# What a heavy and a light chain need to hold a Roadblock/LAMTOR2 domain

The target is a Roadblock/LAMTOR2 domain-containing protein from Methanomicrobiales; the sequence shown may be one domain of it.

Target sequence: MLKQILNKFLILHDVQAAIVIQENGEIIQSMKSGIMIKEELQEVIATIMLDSKKTAAQFGNASLSMVFVEFSDHFLILGPVMEEFYLVVIAKNTANIGQITYEMKKNQDAIVSLL

Starting design, heavy then light chain, each numbered straight through from its first residue: VH: QVQLQESGAELVRPGASVKLSCKASGYNIARYFTNWVKQRPGQGLEWIGNIFALWGTTNYNQKFKDKATLTVDKSSNTAYIQLSSPTSEDSAVYYCTRIYRKIQYWGQGTTLTVSA VL: DIQLTQSPALMSASPGEKVTMTCSASSSDVILYWYQQKPRSSPKPWIYLASNLVSGVPARFSGSGSGTSYSLTISSMEAEDAATYYCQQLLETPHTFGGGTKLELK

A model of the two together, with the target as the first chain:
Amino acid sequence: MLKQILNKFLILHDVQAAIVIQENGEIIQSMKSGIMIKEELQEVIATIMLDSKKTAAQFGNASLSMVFVEFSDHFLILGPVMEEFYLVVIAKNTANIGQITYEMKKNQDAIVSLL
Amino acid sequence: QVQLQESGAELVRPGASVKLSCKASGYNIARYFTNWVKQRPGQGLEWIGNIFALWGTTNYNQKFKDKATLTVDKSSNTAYIQLSSPTSEDSAVYYCTRIYRKIQYWGQGTTLTVSA
Amino acid sequence: DIQLTQSPALMSASPGEKVTMTCSASSSDVILYWYQQKPRSSPKPWIYLASNLVSGVPARFSGSGSGTSYSLTISSMEAEDAATYYCQQLLETPHTFGGGTKLELK
């Protein structure tokens, strides 16, 4: 069931991966479209998440809500699912960020019910 | 330990806006969905909507979108449902709920009575 | 909106009888939960993800189904099982409930 929900992101234009990750860096479920996501990416995502939470703590113990990272030809959006769980979408830089963010929020509560 | 404490029973006149509360203990309410469920006397359950304050996510059942407004006060760790222009059809028990890792918590319910 | 139709609306069973009630969904492969509710009490989570018993639920209960058809079964009716049972889908908002099946002790 979680794979079916994550597949909704992969049908969006230029989306290459959708990943549910736990705060400790453990991948709960990963779906990708034709491009191999290497194990190093898991460690990079966990590092981005940890450092971003550390940054948020400097602002009066603010909670991390969203992280957006853009590379030369790709971007990564990390958003919350619930306490300890995050959703990560990786796409080409030509993808529609607004559509992706909308779908992340739209499917958030269904993902919560499966975790 | 996780608890959801709902406000006490309410008796209101028709048309007087009312706000029911659901105070969370043992967790940060903004980091979880809080769901609201309505049950009229002798009737079934109706899902009203939910709210996830950290990312500003709200979802409403279309039936209730002009009736109910869901909010969260992060500083008091409390979720609210505000009912506009109550009628006798709004007399019901209102529950707040939370799910995390397949475990659900339900409040004890708040009975709202709208006097004729 | 996804509709859930529970059947029957009302049923009775003697102690020891097998009980089966159904929940039909208007969409396939929903995320399905079951609740038990007794008078003057809040609904209690009973079965999650169609087939998994909530901690503390007696082993005589089981849940099954996929696609559009789901069921709750009690292998041997006990007096304490008399209650109203609801299904709910969590796949799409609104997270609709079924109309309920009231189970009475015969």
């Amino acid at each position: 069931m979680l794979k079916q929900i994550l597949n909704k992101f992969l049908i969006l234009h230029d989306v290459q991966a959708a990943i549910v990750i736990q705060e400790n860096g453990e991948i709960i479920q990963s779906m990708k479209s034709g491009i191999m996501i290497k194990e190093e990416l898991q460690e990079v995502i966990a590092t981005i998440m940890l450092d971003s939470k550390k940054t948020a703590a400097q602002f009066g113990n603010a909670s991390l809500s969203m992280v957006f990272v853009e590379f030369s030809d790709h971007f990564l959006i990390l958003g919350p699912v619930m306490e300890e769980f995050y959703l990560v979408v990786i796409a080409k830089n030509t993808a529609n960020i607004g559509q992706i963010t909308y779908e992340m929020k739209k499917n958030q509560d269904a993902i919560v019910s499966l975790l | 330990q996780v608890q959801l404490q709902e406000s006490g029973a309410e008796l209101v006149r028709p048309g007087a806006s009312v706000k029911l509360s659901c105070k969370a203990s043992g967790y940060n309410i903004a980091r979880y969905f809080t769901n609201w469920v309505k049950q009229r006397p002798g009737q079934g359950l109706e899902w009203i909507g939910n709210i996830f304050a950290l990312w500003g996510t709200t979802n409403y059942n279309q039936k209730f979108k002009d009736k109910a407004t869901l909010t969260v006060d992060k500083s008091s760790n409390t979720a609210y449902i505000q009912l506009s222009s109550p009628t006798s059809e709004d007399s019901a028990v209102y529950y707040c709920t939370r799910i995390y890792r397949k475990i659900q918590y339900w409040g004890q319910g708040t009975t709202l009575t709208v006097s004729a | 909106d996804i509709q859930l139709t529970q059947s029957p609306a009302l049923m009775s069973a003697s102690p020891g009888e097998k009980v089966t009630m159904t929940c039909s969904a208007s969409s396939s492969d929903v995320i399905l939960y079951w609740y038990q509710q007794k008078p003057r009490s809040s609904p209690k989570p009973w079965i999650y993800l169609a087939s998994n018993l909530v901690s503390g639920v007696p082993a005589r209960f089981s849940g099954s189904g996929s696609g559009t058809s789901y069921s709750l079964t009690i292998s041997s009716m006990e007096a304490e099982d008399a209650a109203t049972y609801y299904c709910q889908q969590l796949l799409e908002t609104p997270h609709t409930f079924g109309g309920g099946t009231k189970l009475e002790l015969k």

Every structure and every binding outcome described here is calculated, not measured.

## Round 1: heavy F33Y + light T93N

What does an extra hydroxyl do in the first heavy loop? Phe33 becomes Tyr, while in the third light loop Thr93 becomes Asn.

Result: Predicted binding is far weaker, so the starting design remains the parent. There, heavy Phe33 packs against target Gln108, Asp109 and Val112, all on one helix, and light Thr93 only grazes target Asp109. With both substitutions in place, the model puts neither new residue anywhere with confidence, so there are no new contacts to explain the drop. Nor can the pair be separated.

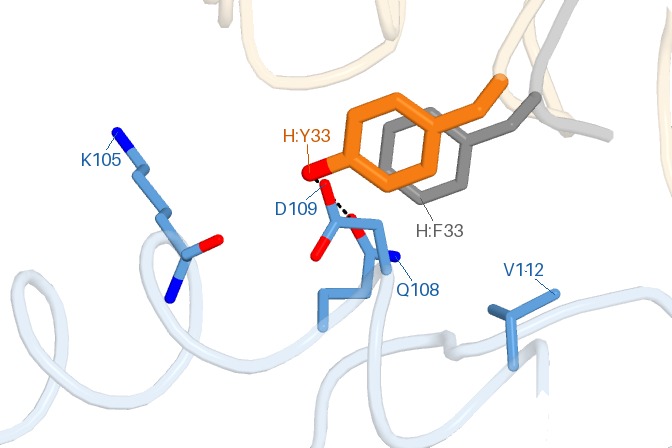
Close-up of heavy F33Y, with the old side chain gray, the new one orange, and target Lys105, Gln108, Asp109 and Val112 blue. Throughout, dashed lines are the polar contacts of just the one model drawn; a bond that most other predictions lack is treated as absent in the text.

## Round 2: heavy Y100F + light T93V

Now take a hydroxyl away. In the third heavy loop Tyr100 becomes Phe, and light Thr93 becomes Val. Does the ring alone suffice?

Result: The parent stays, because predicted binding is far weaker. Heavy Tyr100 packs on target Met82, Glu83 and Phe85 and hydrogen-bonds to target Glu84; Phe100 keeps only the packing on Met82. Light Val93 still just grazes Asp109, as Thr93 does. A likely reason is that Phe has no hydroxyl to offer the acidic pair Glu83 and Glu84, though the light substitution may contribute.

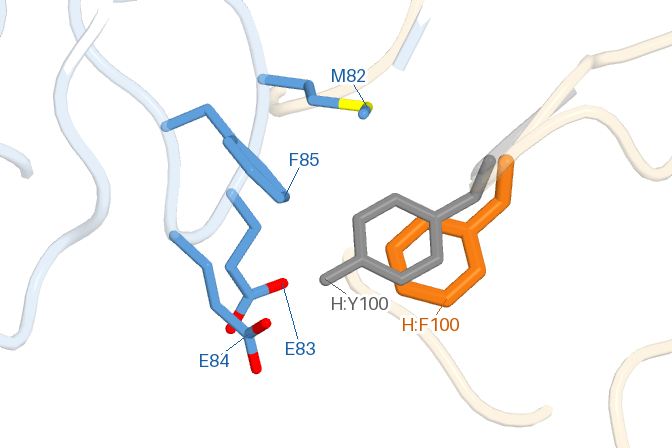
Close-up of heavy Y100F with target Met82, Glu83, Glu84 and Phe85.

## Round 3: heavy N28D + heavy I99L

Can moving a single methyl group matter? Ile99, in the third heavy loop, becomes Leu, a side chain of the same size but different branching. In the first heavy loop, Asn28 becomes Asp.

Result: Predicted binding is stronger, and this design becomes the parent. Heavy Ile99 merely brushes target Val112 and Ser113, whereas Leu99 packs on Ser113. Heavy residue 28 lies at the edge of target Ser63 both before and after. The visible gain is therefore at position 99, and Leu's shape may simply reach the helix better, but the two substitutions arrive together and the credit can't be assigned.

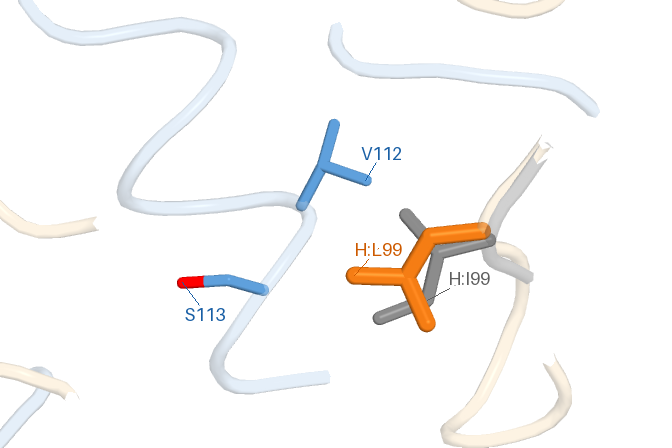
Close-up of heavy I99L with target Val112 and Ser113.

## Round 4: heavy Y100F + heavy K102R

Tyr100 becomes Phe again, this time on the new parent and with a different companion: Lys102, also in the third heavy loop, becomes Arg. Does the change of company alter the answer?

Result: It doesn't; predicted binding is again far weaker and the parent is kept. Phe100 loses the hydrogen bonds to Glu84 and to the backbone of Glu83, along with the packing on Glu83 and Phe85. Arg102, meanwhile, keeps Lys102's packing on target Leu115 and adds a hydrogen bond to the backbone of Leu114. That extra bond doesn't rescue the design, which fits the idea that the hydroxyl at 100 matters.

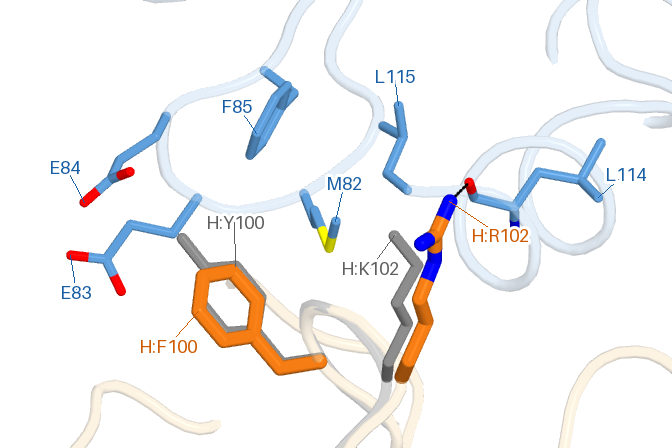
Close-up of heavy Y100F + heavy K102R with target Met82, Glu83, Glu84, Phe85, Leu114 and Leu115.

## Round 5: heavy F33L + heavy T57S

If Phe33 is there for its greasy bulk, would Leu do? The same round trims Thr57, in the second heavy loop, to Ser.

Result: Predicted binding is weaker, and the parent stands. Leu33 still packs on Gln108 and Asp109 but lets go of Val112. Ser57 packs on target Lys105 in place of Thr57's hydrogen bond to Gln108, and the backbone hydrogen bond from neighboring heavy Trp55 to Lys105 disappears. Leu lacks the flat ring of Phe, which may cost contact along the helix; how much of the loss belongs to Ser57 is unknown.

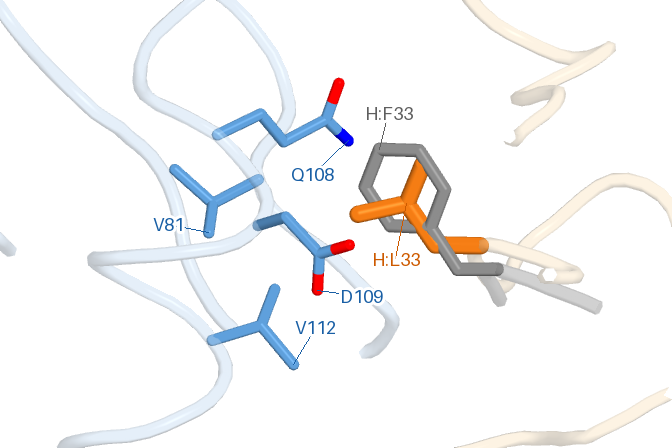
Close-up of heavy F33L with target Val81, Gln108, Asp109 and Val112.

## Round 6: heavy W55Y + light Y33V

Can a smaller aromatic ring stand in for a large one? Trp55 in the second heavy loop becomes Tyr, and Tyr33 in the first light loop becomes Val.

Result: The prediction is far weaker binding, with the parent unchanged. Heavy Trp55 packs on target Met66, Gly79, Pro80, Met104 and Lys105, and its backbone hydrogen-bonds to Lys105. Tyr55 gives up Gly79, Met104 and that bond, while gaining contact with Gln108 and a hydrogen bond to the backbone of Pro80. Light Tyr33 loses its hydrogen bond to the backbone of Ser113, since Val has no polar group to make one. Either loss could matter.

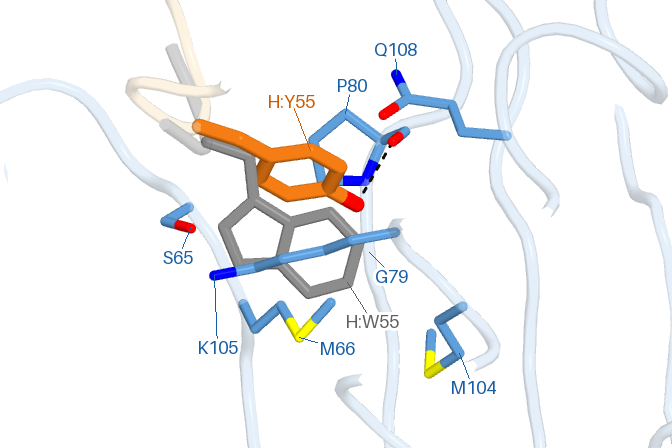
Close-up of heavy W55Y with target Ser65, Met66, Gly79, Pro80, Met104, Lys105 and Gln108.

## Round 7: heavy W55M + heavy N59H

What if the ring at 55 goes altogether? Trp55 becomes Met, and Asn59, further along the chain in the second heavy loop, becomes His.

Result: Far weaker binding is predicted, and the parent holds. Met55 touches Ser65, Met66, Pro80 and Lys105 but misses Gly79 and Met104, and the backbone bond to Lys105 is lost. His59 looks like an improvement on paper: Asn59 only skims Asp109, while His59 hydrogen-bonds to Asp109 and to the backbone of Lys105. Those new bonds don't make up the deficit. The broad Trp surface is plausibly what Met fails to replace.

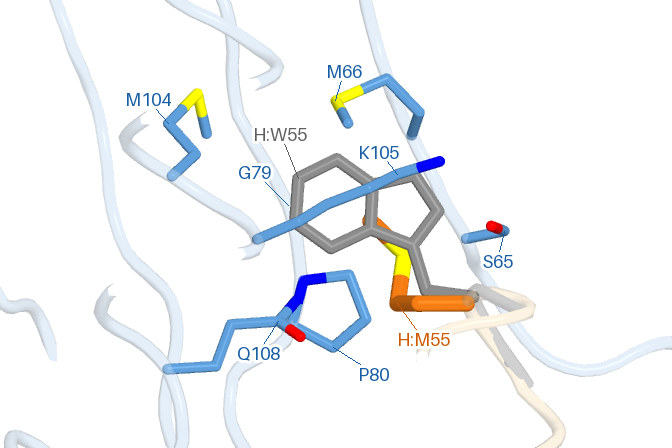
Close-up of heavy W55M with target Ser65, Met66, Gly79, Pro80, Met104, Lys105 and Gln108.

## Round 8: heavy R31L + heavy K102T

How much does positive charge count in this loop? Arg31, in the first heavy loop, becomes Leu, and Lys102 becomes Thr.

Result: Predicted binding turns out far weaker, so the parent remains. Heavy Arg31 forms a salt bridge with target Glu83, packs on it, and shares a backbone-to-backbone hydrogen bond with it. Leu31 keeps the last two and loses the salt bridge. Thr102 only grazes Leu115, and heavy Tyr100 nearby gives up its packing and its bond to the backbone of Glu83. Removing charge beside an acidic residue is a reasonable suspect, but both substitutions do that to the chain.

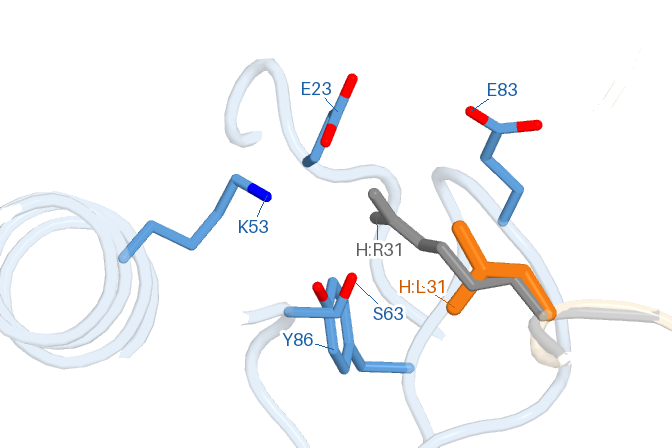
Close-up of heavy R31L with target Glu23, Lys53, Ser63, Glu83 and Tyr86.

## Round 9: heavy R31K + light T93K

Suppose the charge at 31 is kept but its carrier changes, Arg to Lys, while light Thr93 also becomes Lys. What then?

Result: Stronger binding is predicted, and this becomes the parent. Lys31 retains the packing and the backbone-to-backbone bond with Glu83, although the salt bridge no longer appears in the model. On the light chain, Lys93 turns a grazing contact into a salt bridge with target Asp109 and a hydrogen bond to the backbone of Lys106. Opposite charges meeting at Asp109 offer the simplest explanation, with the share due to Lys31 left open.

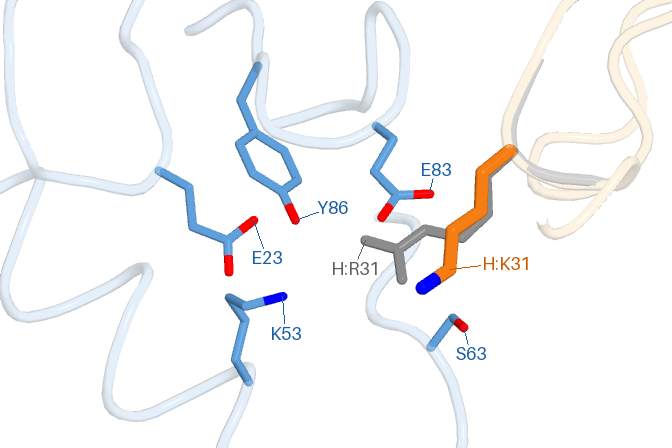
Close-up of heavy R31K with target Glu23, Lys53, Ser63, Glu83 and Tyr86.

## Round 10: heavy Y32P + heavy L54H

Tyr32 sits next to Lys31 in the first heavy loop. Can it become Pro, while Leu54 in the second heavy loop becomes His?

Result: Predicted binding is far weaker; the parent stays in place. Heavy Tyr32 packs on Glu83 and hydrogen-bonds to it, and Pro32 keeps only the packing. Lys31 also loses its backbone bond to Glu83. His54 trades Leu54's contact with Ser65 for contacts with Leu64 and Pro80, plus a hydrogen bond to the backbone of Leu64. Pro's side chain has no polar group for Glu83, a probable part of the loss.

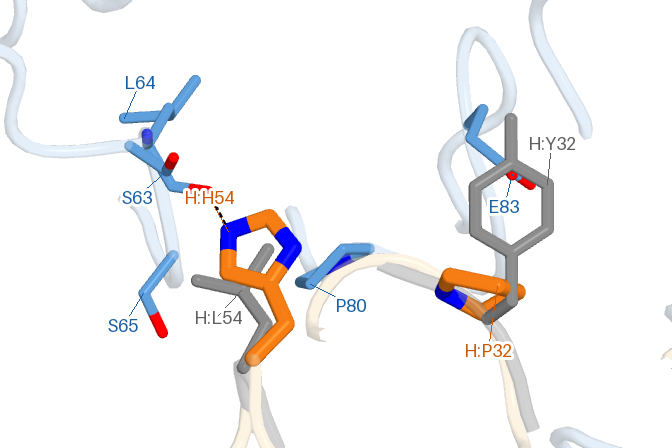
Close-up of heavy L54H + heavy Y32P with target Ser63, Leu64, Ser65, Pro80 and Glu83.

## Round 11: heavy F33L + heavy F52L

Two Phe residues, one in each of the first two heavy loops, both become Leu. Is greasiness enough without rings?

Result: Not in this prediction, where binding is far weaker and the parent is retained. Leu33 packs on Asp109 alone, without Gln108 or Val112. Phe52 packs on target Pro80, Val81, Met82 and Gln108; Leu52 barely meets the last three and leaves Pro80. Both positions seem to use the reach of an aromatic ring, though this round can't say which loss costs more.

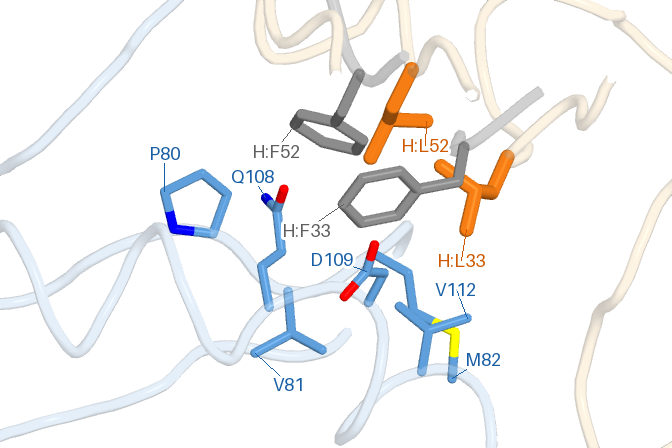
Close-up of heavy F52L + heavy F33L with target Pro80, Val81, Met82, Gln108, Asp109 and Val112.

## Round 12: heavy K102Y + light Y33R

What if a ring replaces a charge on one chain, and a charge replaces a ring on the other? Heavy Lys102 becomes Tyr, and light Tyr33 becomes Arg.

Result: The parent survives, as predicted binding is far weaker. Tyr102 only brushes Leu115, on which Lys102 packs. Arg33 hardly meets Ser113 and makes no hydrogen bond to its backbone, even though Arg is well able to form hydrogen bonds. Being polar is apparently not enough at light 33. The heavy chain's bonds from Thr57 to Gln108 and from the Trp55 backbone to Lys105 vanish too, so the damage is spread out.

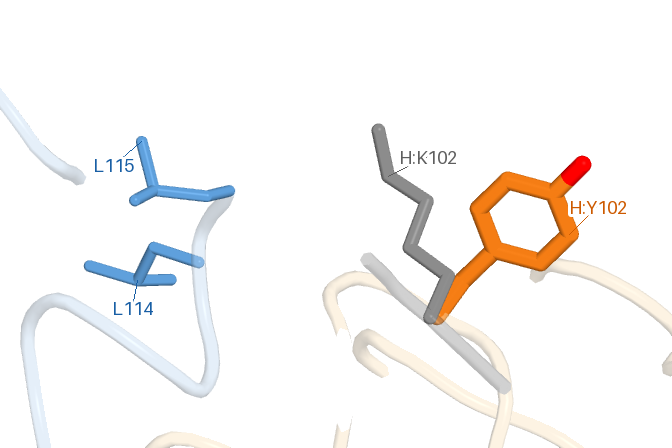
Close-up of heavy K102Y with target Leu114 and Leu115.

## Round 13: heavy F52Y + heavy T57D

Does position 52 tolerate a ring with a hydroxyl? Phe52 becomes Tyr, and Thr57 becomes Asp.

Result: Predicted binding is weaker, leaving the parent as it was. Tyr52 packs on Pro80 and Gln108 but drops Val81 and Met82, the more greasy part of the patch. Asp57 only skims Lys105 and Gln108, and the hydrogen bond to Gln108 is gone. A polar hydroxyl may sit poorly near Val81 and Met82, but the change at 57 is an equally open explanation.

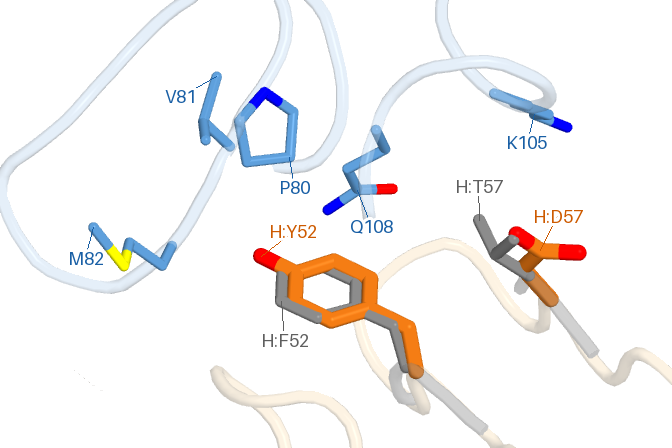
Close-up of heavy F52Y + heavy T57D with target Pro80, Val81, Met82, Lys105 and Gln108.

## Round 14: heavy Y32H + light V30I

Heavy Tyr32 is tried again, now as His, a smaller polar ring. In the first light loop, Val30 grows to Ile. Where does this lead?

Result: To stronger predicted binding, and to a new parent. His32 does what Tyr32 does, packing on Glu83 and hydrogen-bonding to it, and Ile30 grazes target Met1 just as Val30 does. Elsewhere, the backbone of heavy Leu54 gains a hydrogen bond to Ser65, while Tyr100 loses its packing on Phe85. These contacts don't really account for the gain.

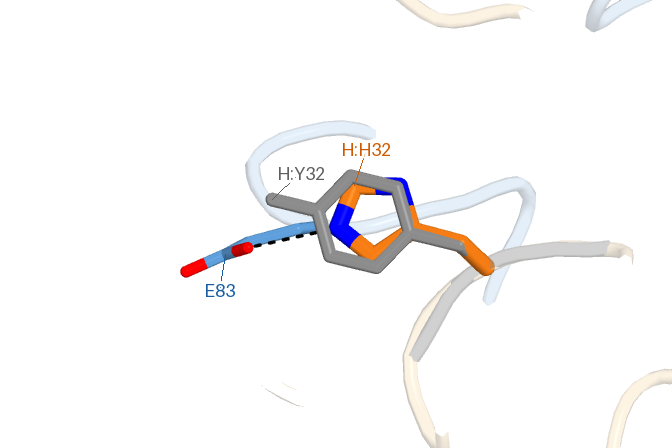
Close-up of heavy Y32H with target Glu83.

## Round 15: heavy Y100S + heavy K102R

Ser keeps a hydroxyl but has no ring. Can it replace Tyr100, with Lys102 again becoming Arg?

Result: Predicted binding is weaker, and the parent stays. Ser100 has no steady contact with the target: the packing on Met82 and Glu83 and the bonds to Glu84 and the Glu83 backbone all go. Arg102 only grazes Leu115 here. Ser is probably too small to reach what Tyr reaches, so a hydroxyl without the ring looks insufficient.

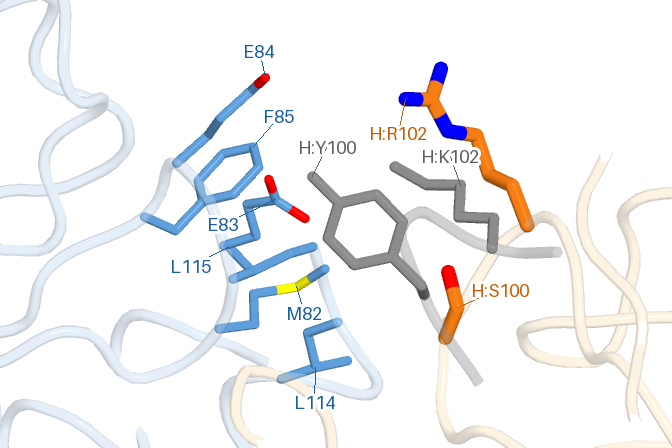
Close-up of heavy Y100S + heavy K102R with target Met82, Glu83, Glu84, Phe85, Leu114 and Leu115.

## Round 16: heavy L54T + heavy Y100I

What if position 100 is greasy but not aromatic, as Ile, while Leu54 shrinks to the more polar Thr?

Result: Binding is predicted to be weaker, with no change of parent. Leu54 packs on Ser63, Leu64, Ser65 and Pro80 and has its backbone bond to Ser65; Thr54 keeps only the packing on Ser65. Ile100 finds no steady contact. Thr offers less greasy surface and Ile has no hydroxyl, so both may contribute.

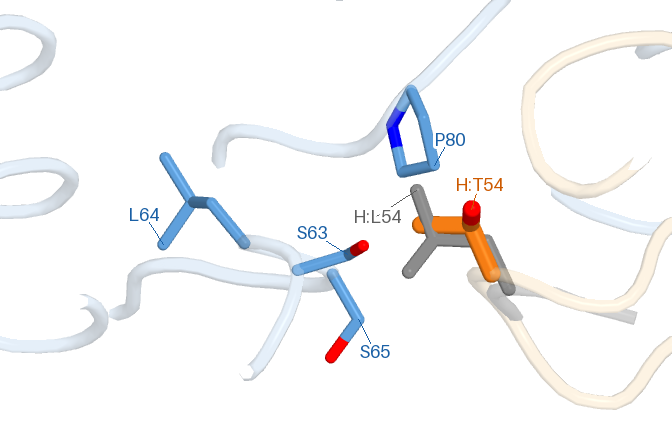
Close-up of heavy L54T with target Ser63, Leu64, Ser65 and Pro80.

## Round 17: heavy N59L + light Y33W

Can a bigger ring serve at light 33? Tyr33 becomes Trp, and heavy Asn59 becomes Leu.

Result: Predicted binding is far weaker, and the parent is unchanged. Trp33 has no steady contact and loses the hydrogen bond to the backbone of Ser113. Leu59 grazes Asp109 much as Asn59 does. Trp may be too bulky to settle where Tyr fits, although the substitution at 59 can't be cleared.

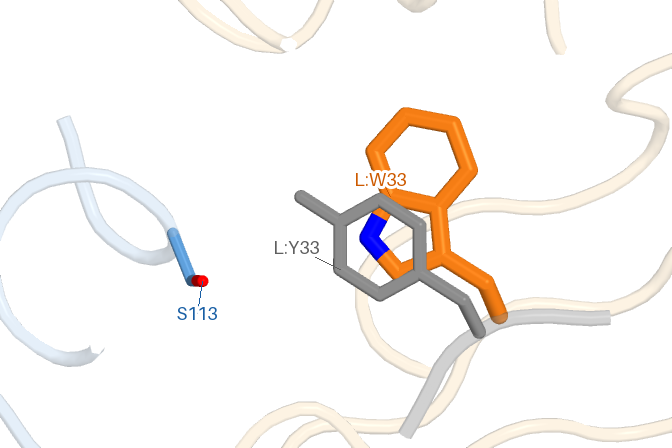
Close-up of light Y33W with target Ser113.

## The best design

The best design is the parent from round 14. It carries heavy N28D, R31K, Y32H and I99L with light V30I and T93K, and its predicted binding is far stronger than the starting design's.

Final design, heavy then light chain: VH: QVQLQESGAELVRPGASVKLSCKASGYDIAKHFTNWVKQRPGQGLEWIGNIFALWGTTNYNQKFKDKATLTVDKSSNTAYIQLSSPTSEDSAVYYCTRLYRKIQYWGQGTTLTVSA VL: DIQLTQSPALMSASPGEKVTMTCSASSSDIILYWYQQKPRSSPKPWIYLASNLVSGVPARFSGSGSGTSYSLTISSMEAEDAATYYCQQLLEKPHTFGGGTKLELK

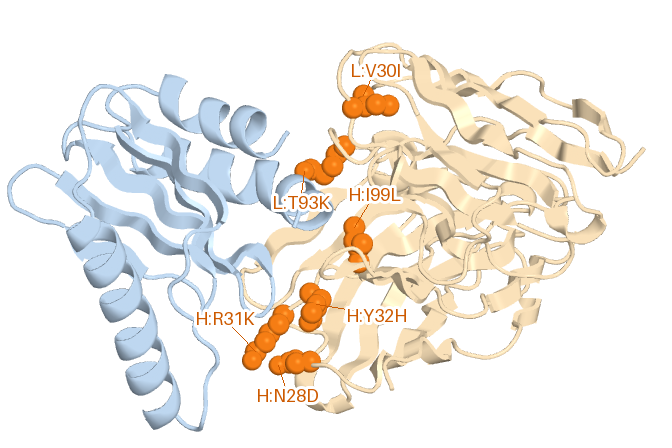
The whole final complex, target pale blue and binder pale orange, with the side chains that differ from the start as orange spheres.

## What this target wants from a binder

The predictions favor broad aromatic side chains where the heavy chain meets the target's helix and neighboring strands. Phe33 lies on Gln108, Asp109 and Val112, Phe52 on Pro80 through Met82 and Gln108, and Trp55 between Met66, Pro80 and Lys105. Every replacement tried at these positions accompanies weaker predicted binding, so they are best left alone.

The acidic loop, Glu83 and Glu84, favors polar or positively charged partners. At heavy 100, Tyr supplies both ring and hydroxyl, and Phe, Ser and Ile all fare worse in company with other substitutions. Lys at 31 and His at 32 belong to improved designs, while Leu at 31 and Pro at 32 belong to much poorer ones.

On the light chain, Lys93 is a good match for Asp109, and Tyr33 seems worth keeping for its bond to the Ser113 backbone; Val, Arg and Trp all lose it. Heavy Leu99 suits Ser113, and Leu54 suits the patch around Ser63 to Ser65 better than His or Thr appears to. Heavy Lys102 and Thr57 are also safer unchanged, though their replacements never appear alone.

What should be avoided is stripping a ring, a hydroxyl or a positive charge from a position that uses it. A new hydrogen bond elsewhere, as with His59 or Arg102, is no guarantee of compensation. Because substitutions come in pairs throughout, these remain leanings of the predictions, and single changes would be needed to settle each one.